# Minibinder variants against a DUF5615 domain-containing protein

Target, a DUF5615 domain-containing protein: MRVVLDEGVPRQLADALRADGIDADRFRAAWKSISNGALIRAAEAAGYAVLVTNDKNIADQQSLAGRALAVVALPLNRRSAVMARVGDIADTIRRTAPGQHVAMTLNGRRCVRSLVGGLLVEEEWPSVPPFAP

Starting binder: QNETLEAQMRFLATVYKAFRKKGVGEEEALRITLKVLRIAARAYGRSEREILEFNVERLRRARERGELRPGEEEELRIAELLLRAWEAEQ

The predicted pose of the binder on its target:
Amino acid sequence: MRVVLDEGVPRQLADALRADGIDADRFRAAWKSISNGALIRAAEAAGYAVLVTNDKNIADQQSLAGRALAVVALPLNRRSAVMARVGDIADTIRRTAPGQHVAMTLNGRRCVRSLVGGLLVEEEWPSVPPFAP
Amino acid sequence: QNETLEAQMRFLATVYKAFRKKGVGEEEALRITLKVLRIAARAYGRSEREILEFNVERLRRARERGELRPGEEEELRIAELLLRAWEAEQ
């Protein structure tokens, strides 16, 4: 499973995820300033399975429908708060399947949405502890 | 890795059940779910056979040991349906 971080995500998370056994890359310099739709397509074309972002609105279910890429949206981007939660972020990444949008919220909920064959498929994974402000 | 294969099977079962709850017939629900399997296999560099057979074998062994968790009996039934439908298409 190959993972890439969006520009707004603390780059140190990539090294921490690699230490936890996840093949994670920092944001690609070649993707600077491209649109969200172009980023989704570029990440998929490069063979990434997961894009980690702090922008829950980076993709909607239609833009992910039928794609190999999943999105994990973090509830914040503050380095210390993200780096305190590498294990929970890694667990969330490992649970993904193609085309899923997984929103992690400040209160620790994990809300999963995907559009499959025109049907919205929703679930909630077990909560993690709330993120520290 | 095995966690990824297990996650894919749980999602396949979720998709199948979602379509069945909407009244989609078994044959069409399996066909839709097999398209999702194809995407998953490509995304993770696994064969479709590997995803299906690993999970069927894993769940059968758990059943033999009396260790199926809640929902895993249904997951196994769906995994076996998917494997049969997949084999029929080869």

All structures and binding outcomes here are computed predictions, with no experimental measurement behind them.

## 1. A18L

The starting binder is the current lead. What happens when A18L puts a larger hydrophobic side chain on its first helix?

Result: A large predicted loss. Binder A18 only grazes target L119 and V121, and with leucine the binder can no longer be placed reliably on the target. The space beside these residues may be too shallow for leucine.

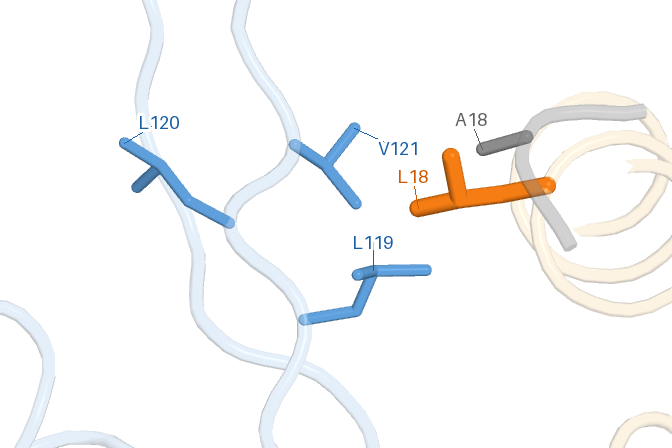
Binder mutation A18L, with the old side chain in gray, the new one in orange and target L119, L120 and V121 in blue. Dashes in these pictures mark polar contacts in a single prediction; the description keeps to bonds found in a majority of the models.

## 2. Y44W

How does Y44W, an exchange of aromatic residues on the binder's second helix, compare with the current lead?

Result: Predicted affinity is far lower. The tyrosine rests against target M1 and P98 and hydrogen-bonds to the backbone of target T96, whereas the tryptophan candidate yields no dependable model of the complex. The bulkier ring system, which has no hydroxyl, probably cannot reproduce that fit.

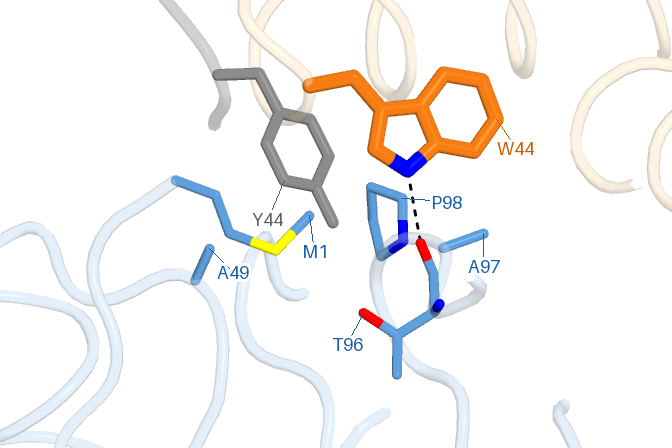
Binder mutation Y44W near target M1, A49, T96, A97 and P98.

## 3. K22I

K22I replaces a charged residue on helix 1 with a hydrophobic one. What is the effect?

Result: A predicted loss. Lysine and isoleucine both lie against target L119, so the contacts do not explain the difference. One possibility is that lysine suits this spot because its flexible carbon chain can cover the leucine while its charged tip stays in water.

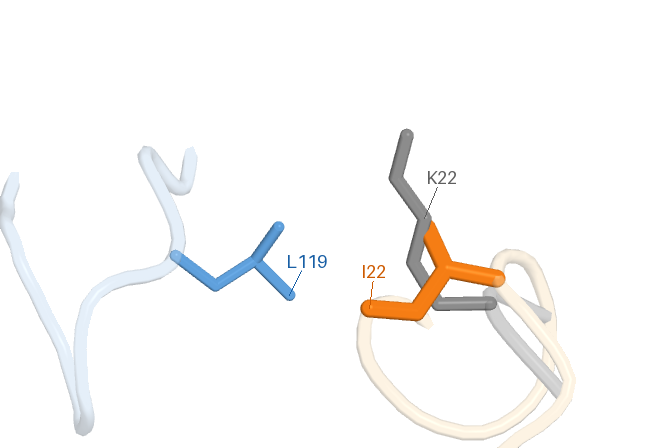
Binder mutation K22I beside target L119.

## 4. F19I

What follows when F19I trades an aromatic ring on helix 1 for a branched aliphatic side chain?

Result: The mutation is predicted to be severely damaging. Binder F19 spans target V116, G117 and L119, and with isoleucine the binding arrangement becomes uncertain. Isoleucine is shorter and branches next to the backbone, so it may be unable to cover this nonpolar patch.

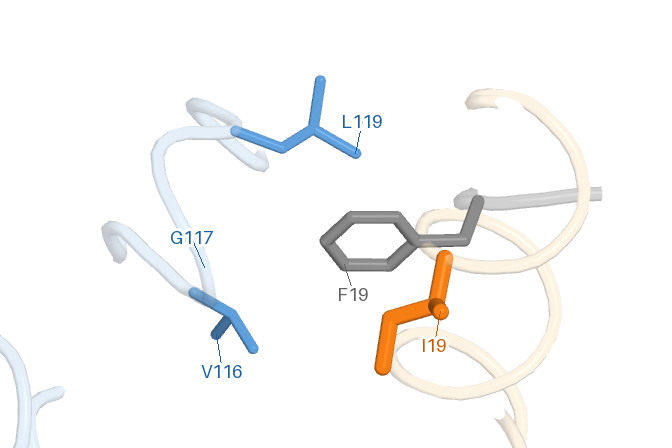
Binder mutation F19I with target V116, G117 and L119.

## 5. T14Y

How does the binder fare when T14Y adds an aromatic ring to helix 1?

Result: Predicted affinity is much lower. Threonine makes only glancing contact with target V121 and E123. Tyrosine lies along target V121, E122 and E123 and hydrogen-bonds to the E122 backbone. These additions do not account for the loss, but they show that a candidate can touch more of the target and still be predicted to bind less well.

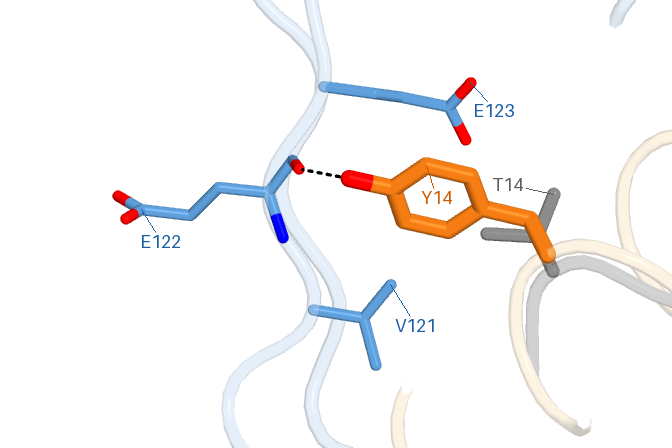
Binder mutation T14Y alongside target V121, E122 and E123.

## 6. A7L

A7L enlarges a side chain early in helix 1. How does this candidate compare?

Result: A large predicted loss. Alanine sits against target R95, and leucine keeps the same partner, leaving no obvious cause among the contacts. A methyl group may let the helix approach the arginine closely in a way that leucine cannot.

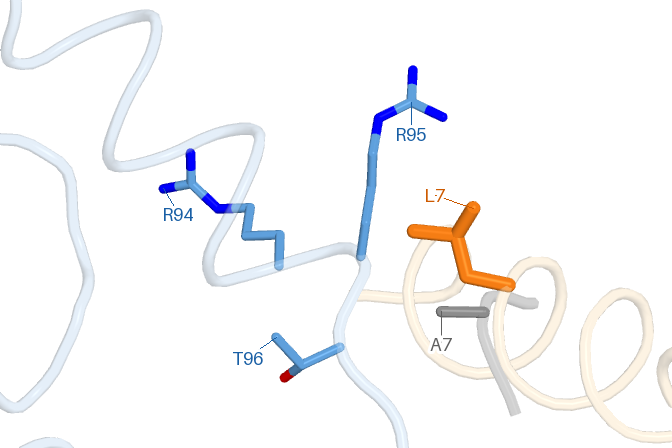
Binder mutation A7L near target R94, R95 and T96.

## 7. F11L

What does F11L do by removing a ring from helix 1 while keeping the position hydrophobic?

Result: It is predicted to be highly damaging. Binder F11 nestles among target A97, Q100 and S114, linking a loop to a strand. With leucine, the complex cannot be modelled with confidence. The ring's breadth and flat shape probably matter here, beyond its hydrophobicity.

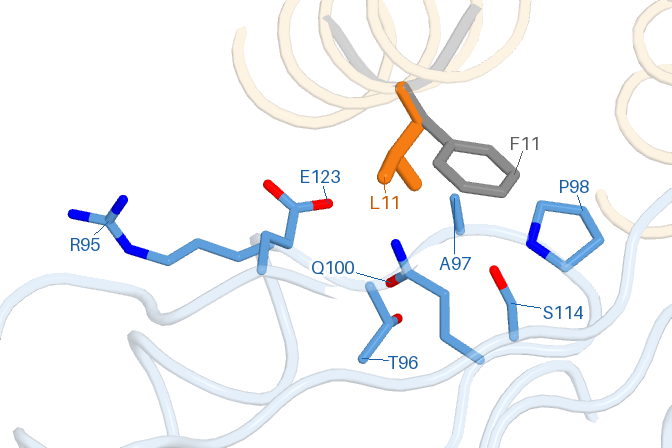
The F11L binder laid onto the earlier design's pose, with target residues including A97, Q100 and S114.

## 8. I39W

On helix 2, I39W introduces the largest aromatic side chain. What is the outcome?

Result: Predicted affinity is far lower. Isoleucine meets target G66, A68 and P98, while tryptophan exchanges A68 for R67. Elsewhere, binder T14 gains contact with target E123 and binder A43 with target P98, and binder F19 loses target G117. Changes on both helices suggest that the bulky ring shifts the binder into a poorer fit.

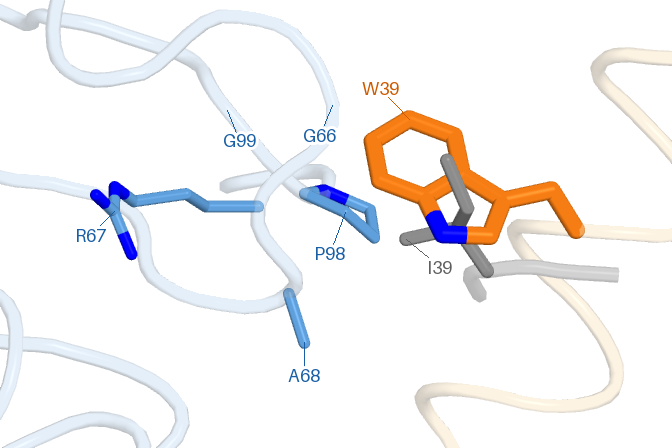
Binder mutation I39W among target G66, R67, A68, P98 and G99.

## 9. F19L

How does leucine perform at position 19 of helix 1, in the mutation F19L?

Result: A predicted loss, though a milder one than with F19I. Leucine keeps the phenylalanine's contact with target L119 but gives up V116 and G117. It branches farther from the backbone than isoleucine and suits helices better, which may soften the cost. Neither appears to match the reach of the ring.

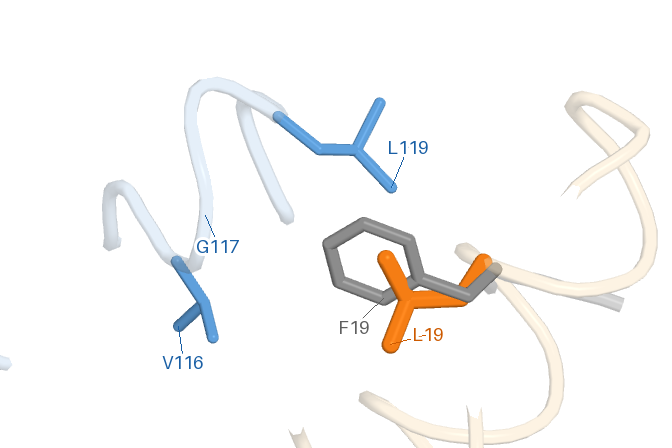
Binder mutation F19L with target V116, G117 and L119.

## 10. I32E

I32E turns a hydrophobic residue on helix 2 into an acidic one. How does it compare with the current lead, still the starting binder?

Result: A predicted gain, and this candidate becomes the current lead. Isoleucine just brushes target V116, and glutamate is similarly marginal beside target G117. Binder F19 also loses its G117 contact, so the contacts offer no clear reason for the gain. A polar side chain may simply be more comfortable at the edge of the interface.

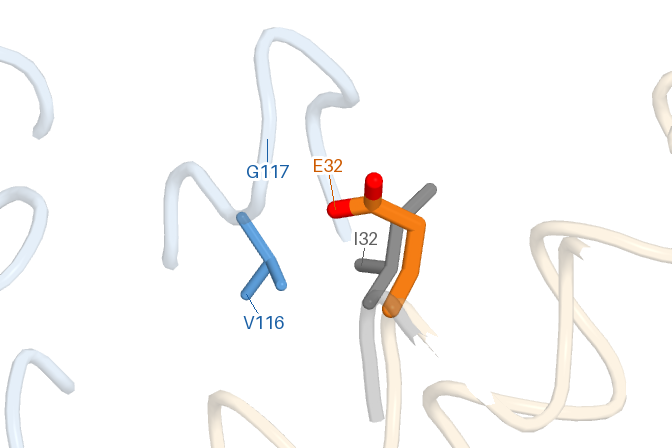
Binder mutation I32E near target V116 and G117.

## 11. Q1S

With I32E in place, what comes of Q1S, which shortens the residue at the binder's N-terminal tip?

Result: Predicted affinity is higher, and the current lead now carries Q1S and I32E. Glutamine, in the loop preceding helix 1, skims target M1, while serine has no lasting contact with the target. No new interaction explains the gain. Serine often caps the start of a helix, so the benefit may lie within the binder.

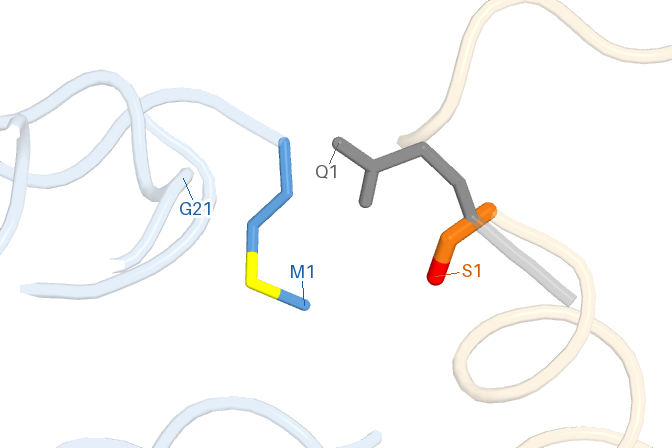
Binder mutation Q1S with target M1 and G21.

## 12. Q8G

What happens when Q8G removes a side chain from helix 1 altogether?

Result: The mutation is predicted to be tolerated, with little change, and the current lead keeps Q8. Glutamine hydrogen-bonds to the backbone of target T96 and leans on target A97, while glycine does neither. Binder Y44 also loses its contact with target M1 and its own hydrogen bond to T96. These interactions therefore seem to contribute little on balance, perhaps because water can satisfy the same backbone.

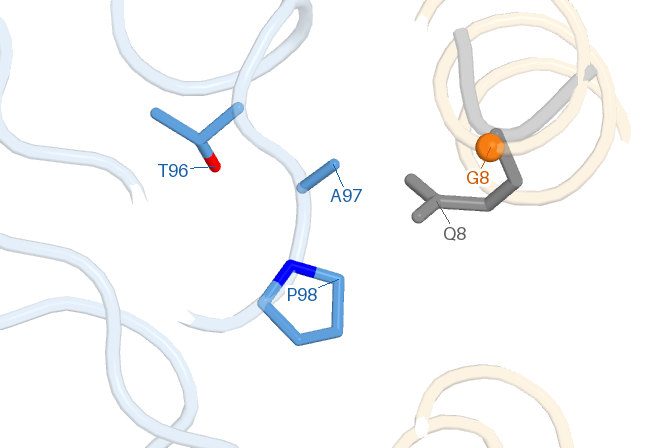
Binder mutation Q8G beside target T96, A97 and P98.

## 13. V36Q

V36Q places a longer, polar side chain on helix 2. How does this candidate fare?

Result: It is predicted to be advantageous, and V36Q joins Q1S and I32E in the current lead. Valine scarcely reaches target V116, whereas glutamine forms a hydrogen bond to the backbone of target P98. Proline's backbone offers a carbonyl oxygen as an acceptor, and glutamine has both the length and the amide donor to meet it. That pairing is a plausible source of the gain.

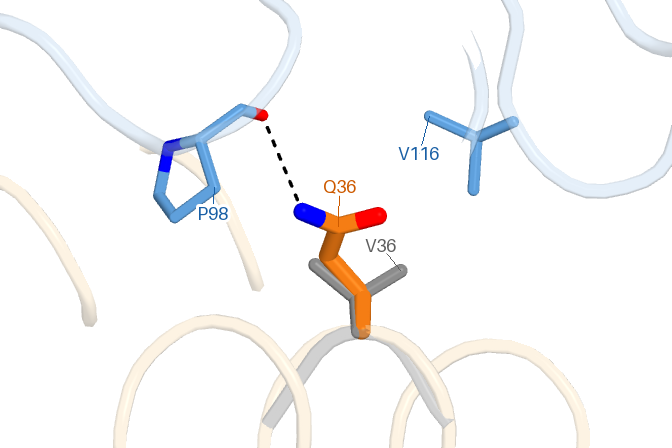
Binder mutation V36Q with target P98 and V116.

## 14. R10H

What is the effect of R10H, which swaps a positive residue on helix 1 for a mostly neutral one?

Result: Predicted affinity is about the same, so the current lead stands. Binder R10 lies near target R95, another positive charge. Histidine instead contacts target E123 and hydrogen-bonds to it, and binder A18 settles against target V121. The exchange looks favorable, but exposure to water may weaken both the old repulsion and the new bond.

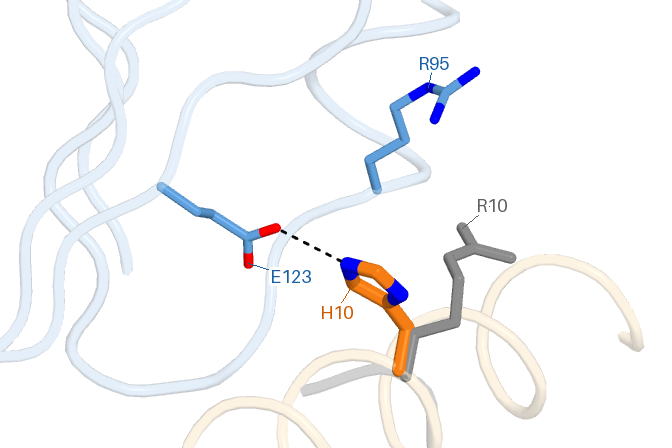
Binder mutation R10H with target R95 and E123.

## 15. A40Y

How does the binder respond when A40Y replaces a methyl group on helix 2 with a phenolic side chain?

Result: A large predicted loss. Alanine sits against target P98, and tyrosine touches both A97 and P98. Binder E3 loses its salt bridge to target R94, and binder Q8 parts from target T96 and A97. Meanwhile, binder T4 gains a hydrogen bond to the target's R94 backbone, and binder F11 reaches target V121 and E123. The ring probably acts as a wedge, altering how even the neighboring helix sits.

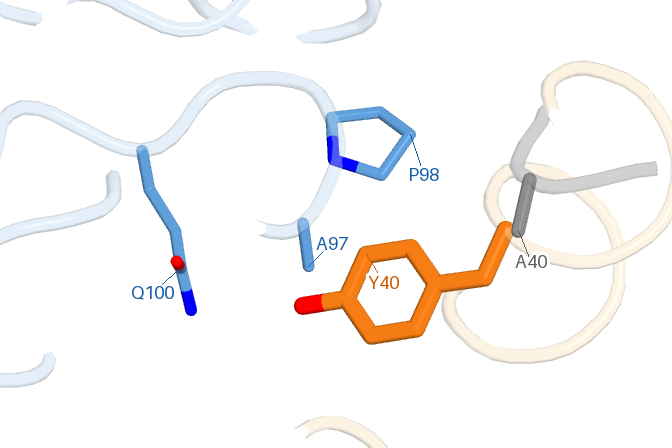
Binder mutation A40Y near target A97, P98 and Q100.

## 16. A43F

One turn farther along helix 2, what does A43F do?

Result: Predicted affinity is much lower. Alanine contacts target A68, and phenylalanine extends this to target G47, Y48 and A49, while binder Y44 loses its hydrogen bond to the backbone of target T96. That bond also disappears in the tolerated Q8G candidate, so its loss is unlikely to be the whole cause. Crowding by the ring may be more important.

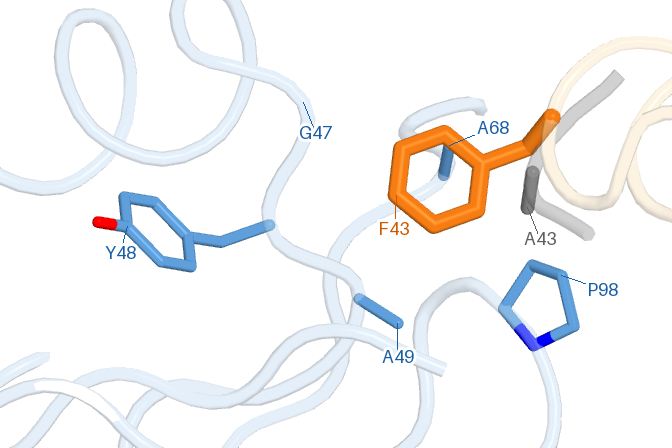
Binder mutation A43F among target G47, Y48, A49, A68 and P98.

## 17. R10K

R10K keeps the positive charge at position 10 of helix 1 but changes its shape. How does it compare?

Result: The mutation is predicted to be neutral and is not carried forward. Arginine sits close to the like-charged target R95, whereas lysine makes no persistent target contact. Together with R10H, this suggests that the charge pairing costs little and that this position adds little to predicted binding.

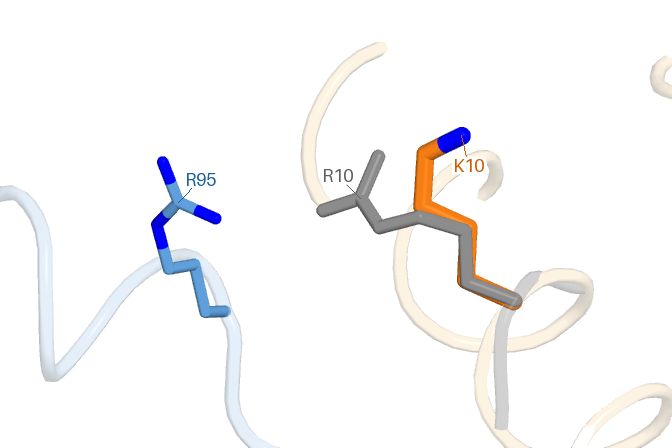
Binder mutation R10K beside target R95.

## 18. Q8P

What happens when Q8P puts a proline into helix 1?

Result: Predicted affinity is essentially unchanged, and the current lead retains Q8. Proline gives up glutamine's hydrogen bond to target T96 and only grazes target A97. New contacts join binder E3 to target R94, binder T4 to target M1 and binder T14 to target E123. Proline usually strains a helix, and these contacts may compensate. As with glycine, the glutamine side chain appears dispensable.

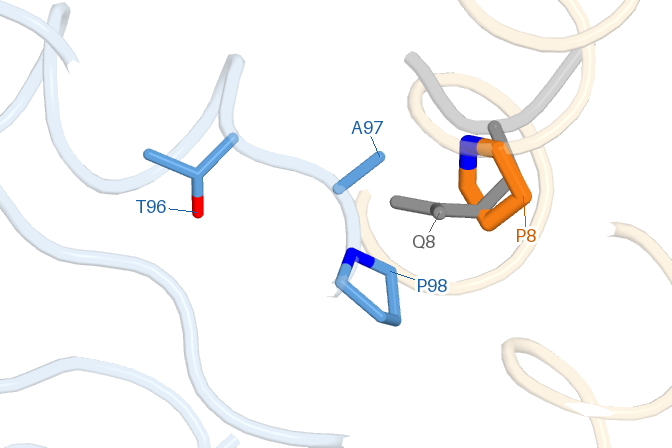
Binder mutation Q8P beside target T96, A97 and P98.

## 19. E32H

E32H replaces the glutamate introduced on helix 2 with histidine. What is the outcome?

Result: It is predicted to be tolerated, with no clear advantage, so E32 stays. Both side chains lightly brush target G117. Binder A18 gains contact with target V121 and binder F19 regains G117, without evident benefit. Since histidine does about as well as glutamate, the earlier predicted gain probably reflects replacing isoleucine with a polar residue more than adding a negative charge.

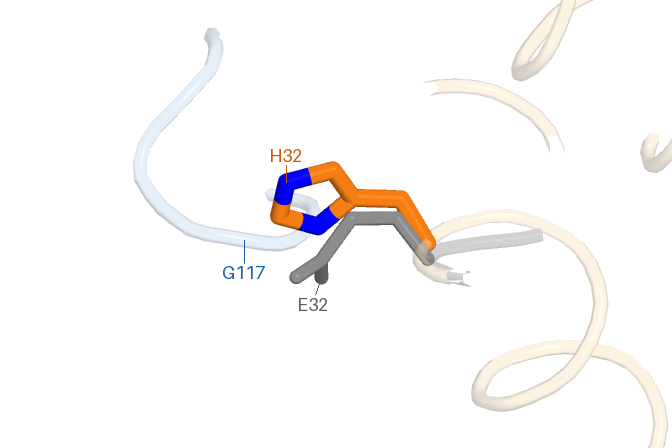
Binder mutation E32H beside target G117.

## The best design and what the target favors

The best design is candidate 13, which carries Q1S, I32E and V36Q. Its predicted affinity is far higher than that of the starting binder, and its interface is modelled with confidence.

Final binder: SNETLEAQMRFLATVYKAFRKKGVGEEEALRETLKQLRIAARAYGRSEREILEFNVERLRRARERGELRPGEEEELRIAELLLRAWEAEQ

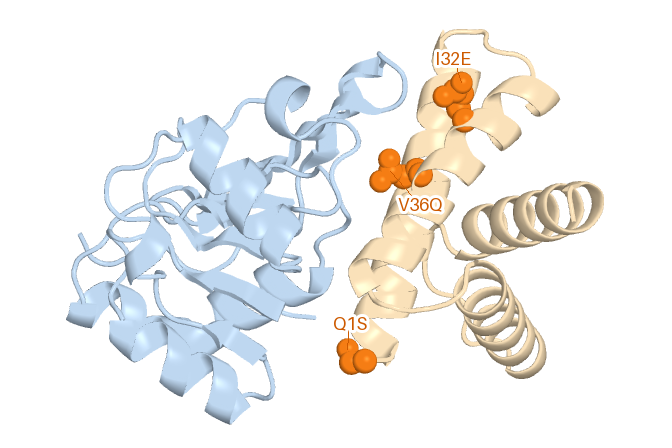
The whole final complex, with the target in pale blue, the binder in pale orange and the side chains changed by Q1S, I32E and V36Q as orange spheres.

The predictions favor an interface carried by well-fitted, mostly aromatic side chains. On helix 1, binder F11 lies against target A97, Q100, S114 and V116, and binder F19 covers target V116 and L119. Both do better than the aliphatic replacements tried, and nearby binder K22 is preferred to isoleucine. On helix 2, binder I39 meets target G66 and P98, and binder Y44 meets target M1, A49 and P98. Tryptophan is strongly disfavored at both positions.

Around this core, the predictions favor polar binder residues: glutamine at 36 to reach the backbone of target P98, glutamate or histidine at 32, and serine at 1. Binder positions 8 and 10 accept the alternatives tried. Binder E3 pairs with target R94 and binder V15 touches target V116, but no candidate mutates either.

Above all, the predictions favor keeping binder A7, T14, A18, A40 and A43 small. Bulky side chains are best avoided there, since every enlargement tried brings a large predicted loss, even when it adds contacts with the target.